Researcher: Which surface does this nanobody cover on its target, a BTB/POZ protein from Jimgerdemannia flammicorona?

The target: MINNITFNVNGRRWQTTRETVSNYPGTVLYRLINDPRFVGQELTINRDGDLFKYVLGFYRNKGVICVPPCVGGATVQNELVAYGFDGNKIVVTLENEHRLATVFLAP

The starting nanobody, numbered sequentially: QVQLVESGGGLVQVGGSLRLSCVVSGSVSNLDLLGWYRQAPGKRREMVADIYRFGIEIYAGSVKGRFTISRDNAKKTSYLQMNNVKPEDTGVYYCRLWDGGEYWGQGTQVTVSS

Backbone model:
């Protein structure tokens, strides 16, 4: 049985699994799916819905994503902090001449 | 001995505005999650808005765009700004704190009249 989860981020809908969100306990998305008081309620997250792709990817890839220059690694870092990741452990590195950024959670 | 005290409830006309406040007192670690819930007669208590320590805001779909939650960590206070209120917003509004344990206020009545 697959636990499909849908997040509404300012009108943009994103699907994932409970397993993916559970990779990082104590973060905002983890708390949202594990609070029984939210069962049956429509909830909306007041953040940029297009940037949520990178937040969800960070969970899915267990703390590593690549961010194109038009978005920027610092922008994604700020989103991850808002979703409850420890900003002191988020590292942004530029990978090449095209300024592709790797954003990862340091041990 | 953590206590949450709501204020600002009362009678408000449809389309009007009201601001609720919740002051947290006692020994708490970091005020991790502050929220507002409401309960209409004969209904379950439902989430209205939550605000996390670092500022992310979550709203029930029914209030998104009309209500705004905020917090002042120095004053240990959360606020719920209710704009463009509707009759279905009538109920008792409860402040909630999650900080390793769950704490509730006594509630404040909001009544929306036409």
């Amino acid at each position: 049985m697959i636990n499909n989860i849908t997040f509404n981020v300012n009108g943009r809908r994103w699907q994932t699994t409970r397993e993916t969100v559970s990779n990082y306990p104590g973060t905002v998305l983890y708390r949202l799916i594990n609070d029984p008081r939210f069962v049956g309620q429509e909830l909306t997250i007041n953040r940029d819905g297009d940037l949520f792709k990178y937040v969800l990817g960070f969970y899915r890839n267990k703390g590593v994503i690549c961010v194109p220059p038009c978005v920027g690694g610092a922008t994604v870092q700020n989103e991850l902090v808002a979703y409850g990741f420890d900003g002191n452990k988020i590292v942004v590195t530029l990978e090449n001449e095209h300024r592709l950024a790797t954003v990862f959670l340091a041990p | 001995q953590v206590q949450l005290v709501e204020s600002g409830g009362g009678l408000v006309q449809v389309g009007g505005s009201l601001r609720l406040s919740c002051v947290v007192s006692g020994s708490v670690s970091n005020l991790d999650l502050l929220g507002w819930y409401r309960q209409a007669p004969g209904k379950r208590r439902e989430m209205v808005a939550d605000i996390y320590r670092f500022g992310i805001e979550i709203y029930a779909g029914s209030v998104k765009g009309r209500f705004t939650i905020s917090r002042d960590n120095a004053k240990k206070t959360s606020y719920l700004q209710m704009n463009n209120v509707k009759p279905e917003d009538t109920g008792v509004y409860y402040c909630r704190l999650w900080d390793g344990g769950e704490y509730w206020g006594q509630g404040t009545q909001v009544t929306v009249s036409s």

Modeller: It covers a hydrophobic patch of the target (Val28, Leu32, Phe38, Leu43, Ile45), flanked by Arg31, Asp35 and Arg37. All structures and outcomes here are predictions, with no binding measured. Swaps are in the binder, and each mutant is compared with the template, the best design so far.

Researcher: Can I order tyrosine in place of Asp32, leucine in place of Tyr52 and valine in place of Ile56 without losing binding? Asp32 salt-bridges target Arg31, Tyr52 touches target Val28 and Arg31, and Ile56 contacts target Val28, Ile45, Arg47, Ala82 and Tyr83.

Modeller: No, predicted binding drops sharply. No reliable pose emerges, and the three effects cannot be separated.

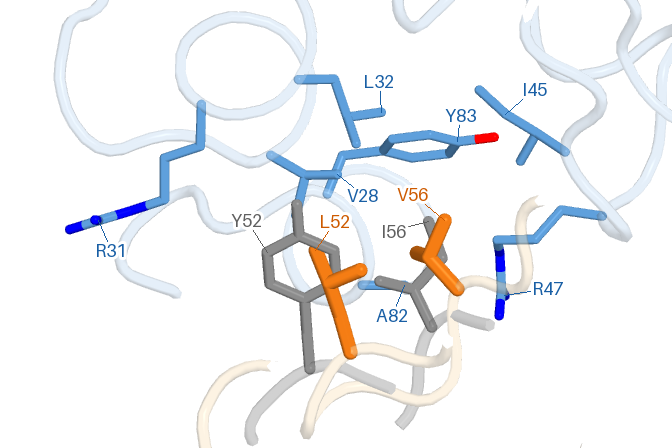
Leucine at 52 and valine at 56 near target Val28, Arg31 and Tyr83, with old side chains gray, new ones orange and target residues blue. Here and below, any dashes link polar atoms that lie close in one sampled model; the text counts only contacts that most of the models share.

Researcher: True or false: phenylalanine in place of Ile58, which rests on target Leu32 and Ile45, would outperform the template.

Modeller: False, it is predicted to underperform badly. Its placement is uncertain; the ring is probably too bulky here.

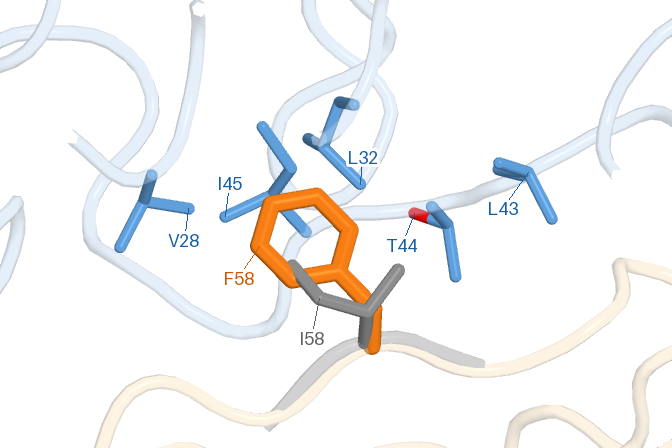
Phenylalanine at 58, overlaid on the template's pose, near target Leu32 and Ile45.

Researcher: Explain what arginine does in place of Asn30, which has no stable target contact.

Modeller: It impairs predicted binding. With no dependable pose, the cause is unclear.

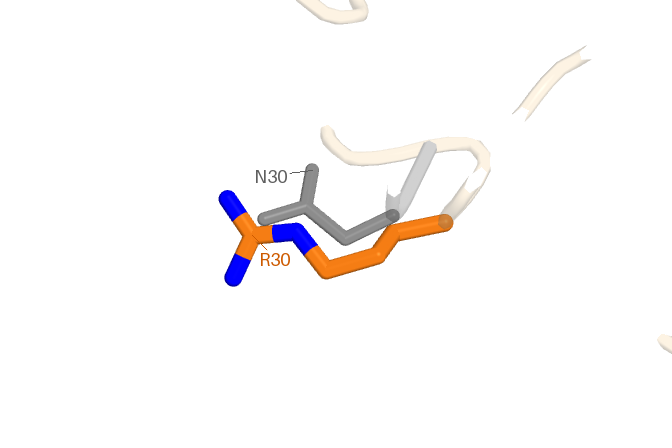
Arginine at 30, with no target residue close enough to draw.

Researcher: Is a mutant worse with methionine in place of Leu34, phenylalanine in place of Tyr52 and valine in place of Ile56? Leu34 lacks lasting contacts; the others share target Val28.

Modeller: No, it is predicted to be far better and becomes the template. Phe52 adds target Leu32 and Phe38, Val56 keeps target Arg47, Ala82 and Tyr83, and Met34 makes no lasting contact. Shedding the hydroxyl may suit this greasy patch, though no swap is isolated.

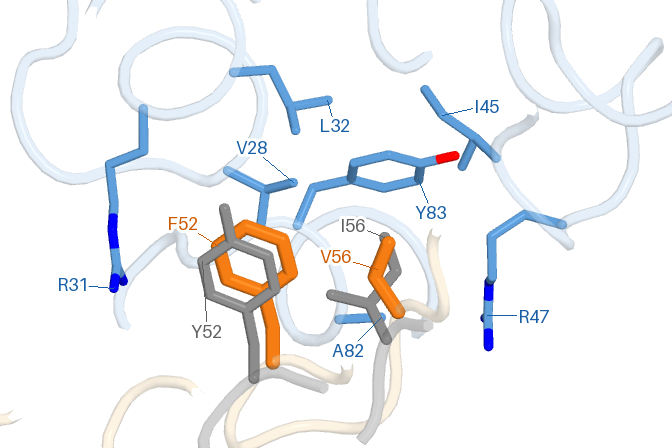
Phenylalanine at 52 and valine at 56 near target Val28, Leu32 and Tyr83.

Researcher: Do asparagine in place of Phe52, isoleucine in place of Val56 and aspartate in place of Glu102 reduce binding? The first two make those contacts, and Glu102 salt-bridges target Arg37.

Modeller: Yes, they greatly reduce predicted binding. Ile56 keeps its partners, but Asn52 only grazes target Val28 and Ala82, and Asp102 hardly reaches Arg37. Lost ring packing is a plausible cause.

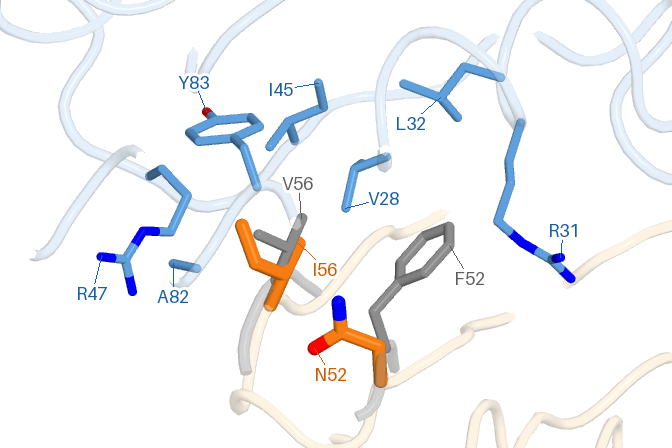
Asparagine at 52 and isoleucine at 56 near target Val28 and Ala82.

Researcher: What follows from glycine in place of Phe54, which lies against target Val81 and Ala82?

Modeller: Improvement, as predicted, making this the template. Gly54 merely brushes Ala82, so contacts don't explain it; glycine may ease the CDR2 turn.

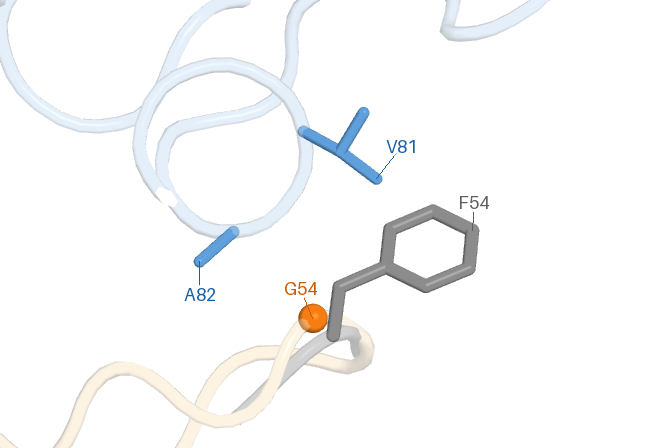
Glycine at 54 near target Val81 and Ala82.

Researcher: Can I safely order isoleucine in place of Asp32, leucine in place of Phe52 and isoleucine in place of Val56? They currently hold target Arg31, the hydrophobic patch and Tyr83, respectively.

Modeller: No, expect much weaker binding. The complex has no convincing arrangement; leucine may be a poor substitute for the flat ring.

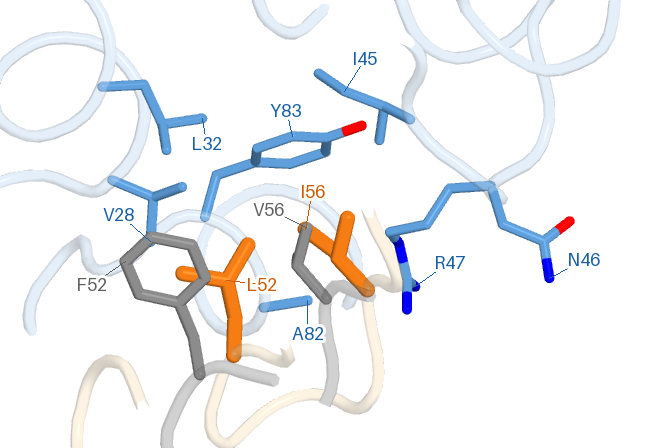
Leucine at 52 and isoleucine at 56 near target Val28, Leu32 and Tyr83.

Researcher: True or false: arginine in place of Asn30, valine in place of Ile58 and aspartate in place of Glu102 would beat the template. Asn30 is free, Ile58 touches target Leu32, Leu43 and Ile45, and Glu102 pairs with target Arg37.

Modeller: False, they roughly tie in the prediction. Arg30 stays free, Val58 loses only Ile45, and Asp102 keeps the salt bridge, so the shorter acid can apparently suffice.

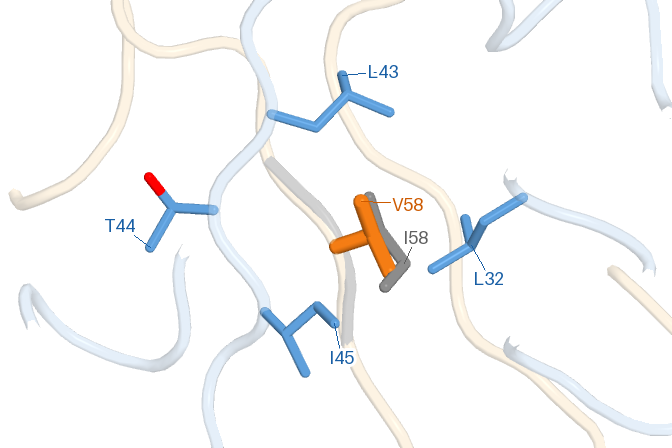
Valine at 58 near target Leu32, Leu43 and Ile45.

Researcher: Explain the effect of proline in place of Glu57, glutamine in place of Tyr59 and leucine in place of Arg96. These hydrogen-bond to target Asn46, Thr44 and Asp35, respectively, the last as a salt bridge.

Modeller: Predicted binding is essentially unchanged. Pro57 and Gln59 keep the backbone bonds, which probably explains their tolerance. Leu96 loses the salt bridge but also a like-charge encounter with target Arg37, perhaps an even trade.

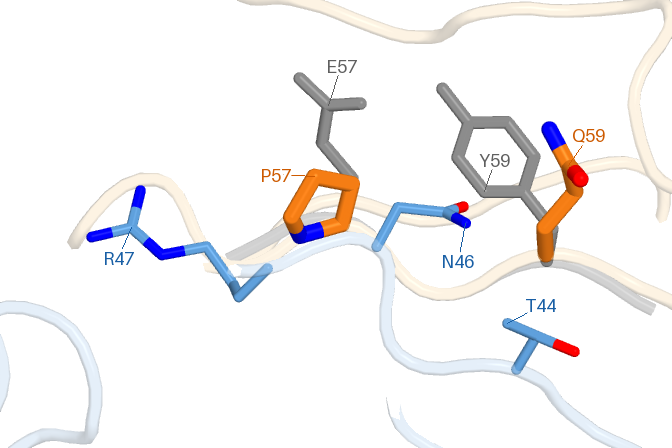
Proline at 57 and glutamine at 59 beside target Thr44 and Asn46.

Researcher: Is a mutant worse with tyrosine in place of Phe52, phenylalanine in place of Ile58 and aspartate in place of Glu102? The first two share target Leu32; Glu102 holds target Arg37.

Modeller: Yes, far worse by prediction, without a trustworthy pose. Phe58 is a likely contributor, given its earlier effect alone.

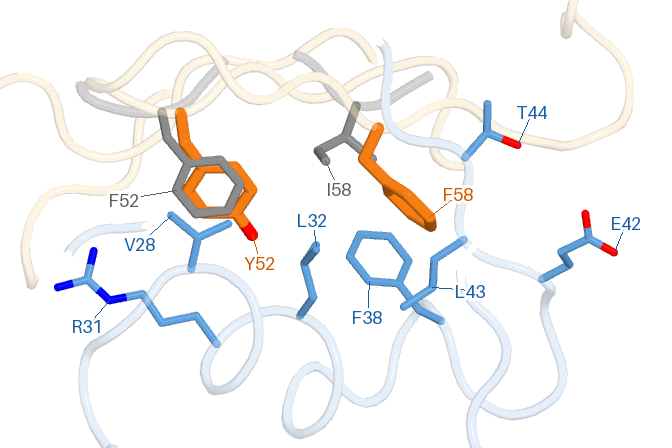
Tyrosine at 52 and phenylalanine at 58 near target Leu32, Phe38 and Leu43.

Researcher: Does valine in place of Ile58, on target Leu32, Leu43 and Ile45, reduce binding by itself?

Modeller: No, predicted binding holds. Val58 keeps Leu32 and Leu43, which seems enough.

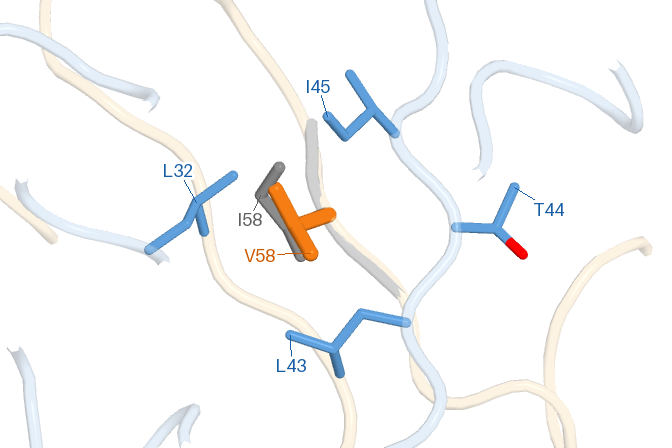
Valine at 58 beside target Leu32, Leu43 and Ile45.

Researcher: What is the consequence of arginine alone in place of the non-contacting Asn30 on this template?

Modeller: None, the model suggests. Arg30 finds no partner, while binder Trp98 gains target Arg31 and binder Asp32 loses it. The earlier penalty seems to depend on the template.

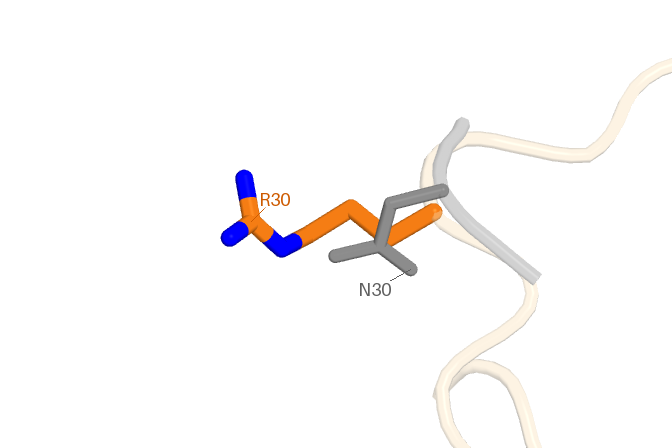
Arginine at 30, with no target residue within drawing range.

Researcher: Can I safely order isoleucine in place of Leu33, tyrosine in place of Gly55 and alanine in place of Tyr59? Leu33 touches target Phe38, Gly55 skims target Arg47, and Tyr59 bonds to target Thr44 and leans on Asn46.

Modeller: No, binding likely drops steeply. Ile33 leaves Phe38, Tyr55 adds little, and Ala59 keeps only its backbone bond. Binder Asp50 and Phe52 also lose Phe38, which may explain the fall.

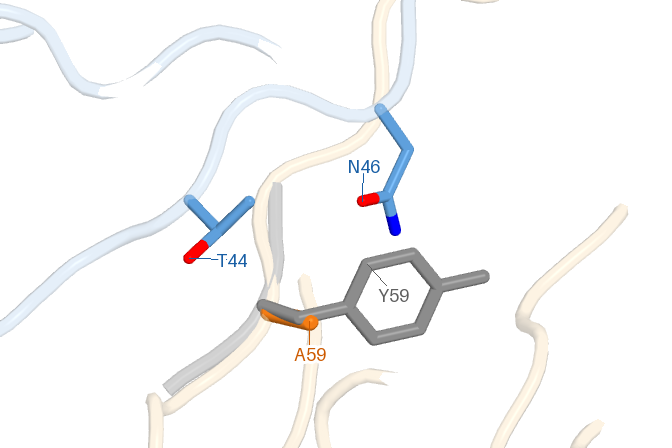
Alanine at 59 near target Thr44 and Asn46.

Researcher: True or false: methionine in place of Leu31, valine in place of Asp50 and valine in place of Ile58 would outperform the template. Leu31 has no steady partner, Asp50 touches target Phe38, and Ile58 sits on target Leu32, Leu43 and Ile45.

Modeller: True, it is predicted to, and it becomes the template. Met31 stays off the target, and both valines keep those contacts, though binder Phe52 loses Phe38. Valine plausibly suits that ring better than a charge does, but Met31 could also contribute.

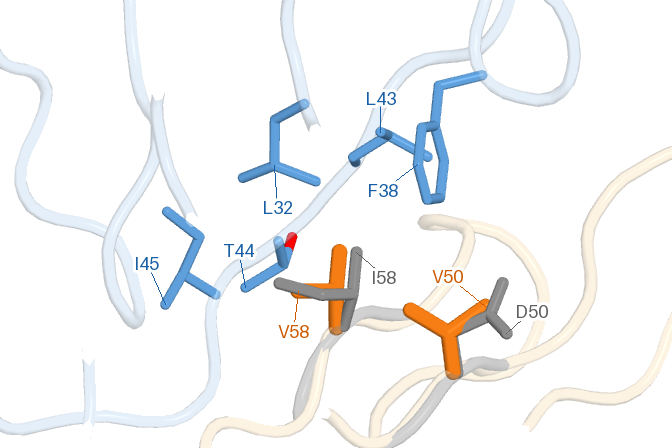
Valines at 50 and 58 near target Phe38, Leu32 and Leu43.

Researcher: Explain the effect of tyrosine in place of Phe52, tryptophan in place of Tyr59 and tyrosine in place of Arg96. Their partners include target Val28, Arg31 and Leu32; Thr44 and Asn46; and Asp35 and Arg37, respectively.

Modeller: They severely impair predicted binding. Tyr52 trades Arg31 and Leu32 for target Gly84, Trp59 loses Asn46, and Tyr96 forfeits the salt bridge. Binder Leu33 and Val50 leave target Phe38, suggesting the larger rings unsettle the fit.

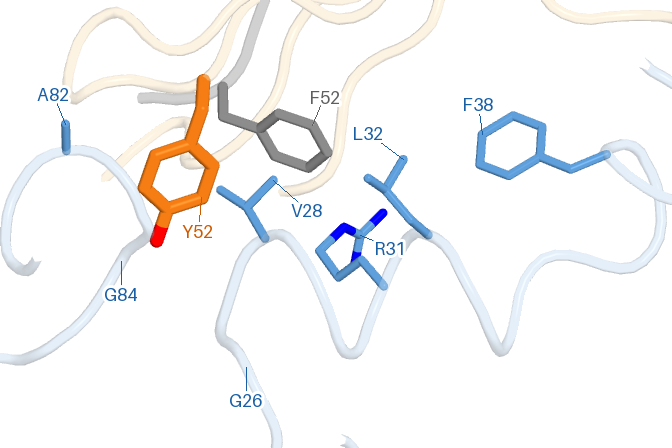
Tyrosine at 52 near target Val28, Leu32 and Gly84.

Researcher: Is a mutant worse with valine in place of Leu33, tryptophan in place of Phe52 and isoleucine in place of Val58? Leu33 touches target Phe38; the others share target Leu32.

Modeller: Yes, it is predicted to be much worse. Ile58 keeps its contacts, but Trp52 loses Leu32, and both Val33 and binder Val50 miss Phe38. Poorer hydrophobic packing is the likely reason.

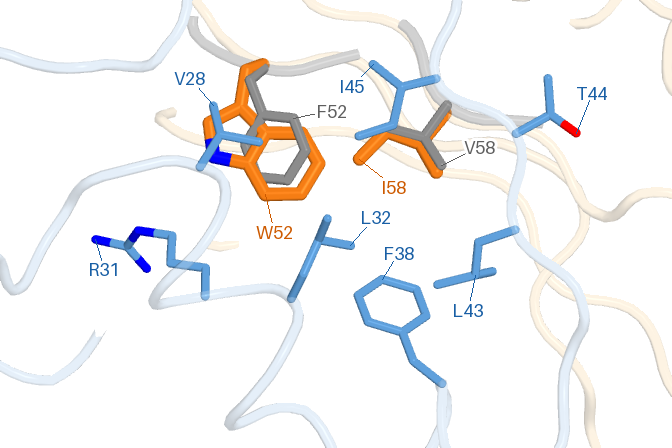
Tryptophan at 52 and isoleucine at 58 near target Val28, Leu32 and Phe38.

Researcher: Which design is best overall, and what does this target want?

Modeller: The current template, predicted to bind far better than the start, carries Met31, Met34, Val50, Phe52, Gly54, Val56 and Val58: QVQLVESGGGLVQVGGSLRLSCVVSGSVSNMDLMGWYRQAPGKRREMVAVIFRGGVEVYAGSVKGRFTISRDNAKKTSYLQMNNVKPEDTGVYYCRLWDGGEYWGQGTQVTVSS

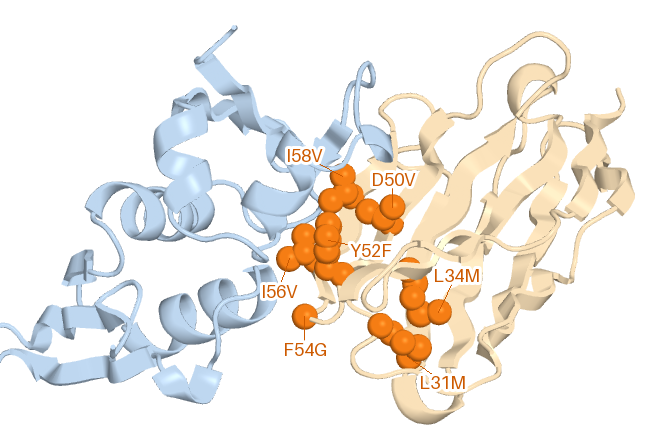
The final complex, target pale blue and binder pale orange, with changed side chains as orange spheres.

Modeller: The predictions favor close-fitting hydrophobic side chains: phenylalanine at binder position 52 against target Val28 and Leu32, valine or isoleucine at 58, and valine at 56 by target Tyr83. Binder Leu33, Met47 and Val50 cover target Phe38, and glycine is preferred at 54. Binder positions 57 and 59 supply backbone bonds to target Asn46 and Thr44, while an acid at 102 pairs with target Arg37. The predictions argue against phenylalanine at 58 and, less firmly because those swaps came in groups, against replacing binder Phe52 or Leu33.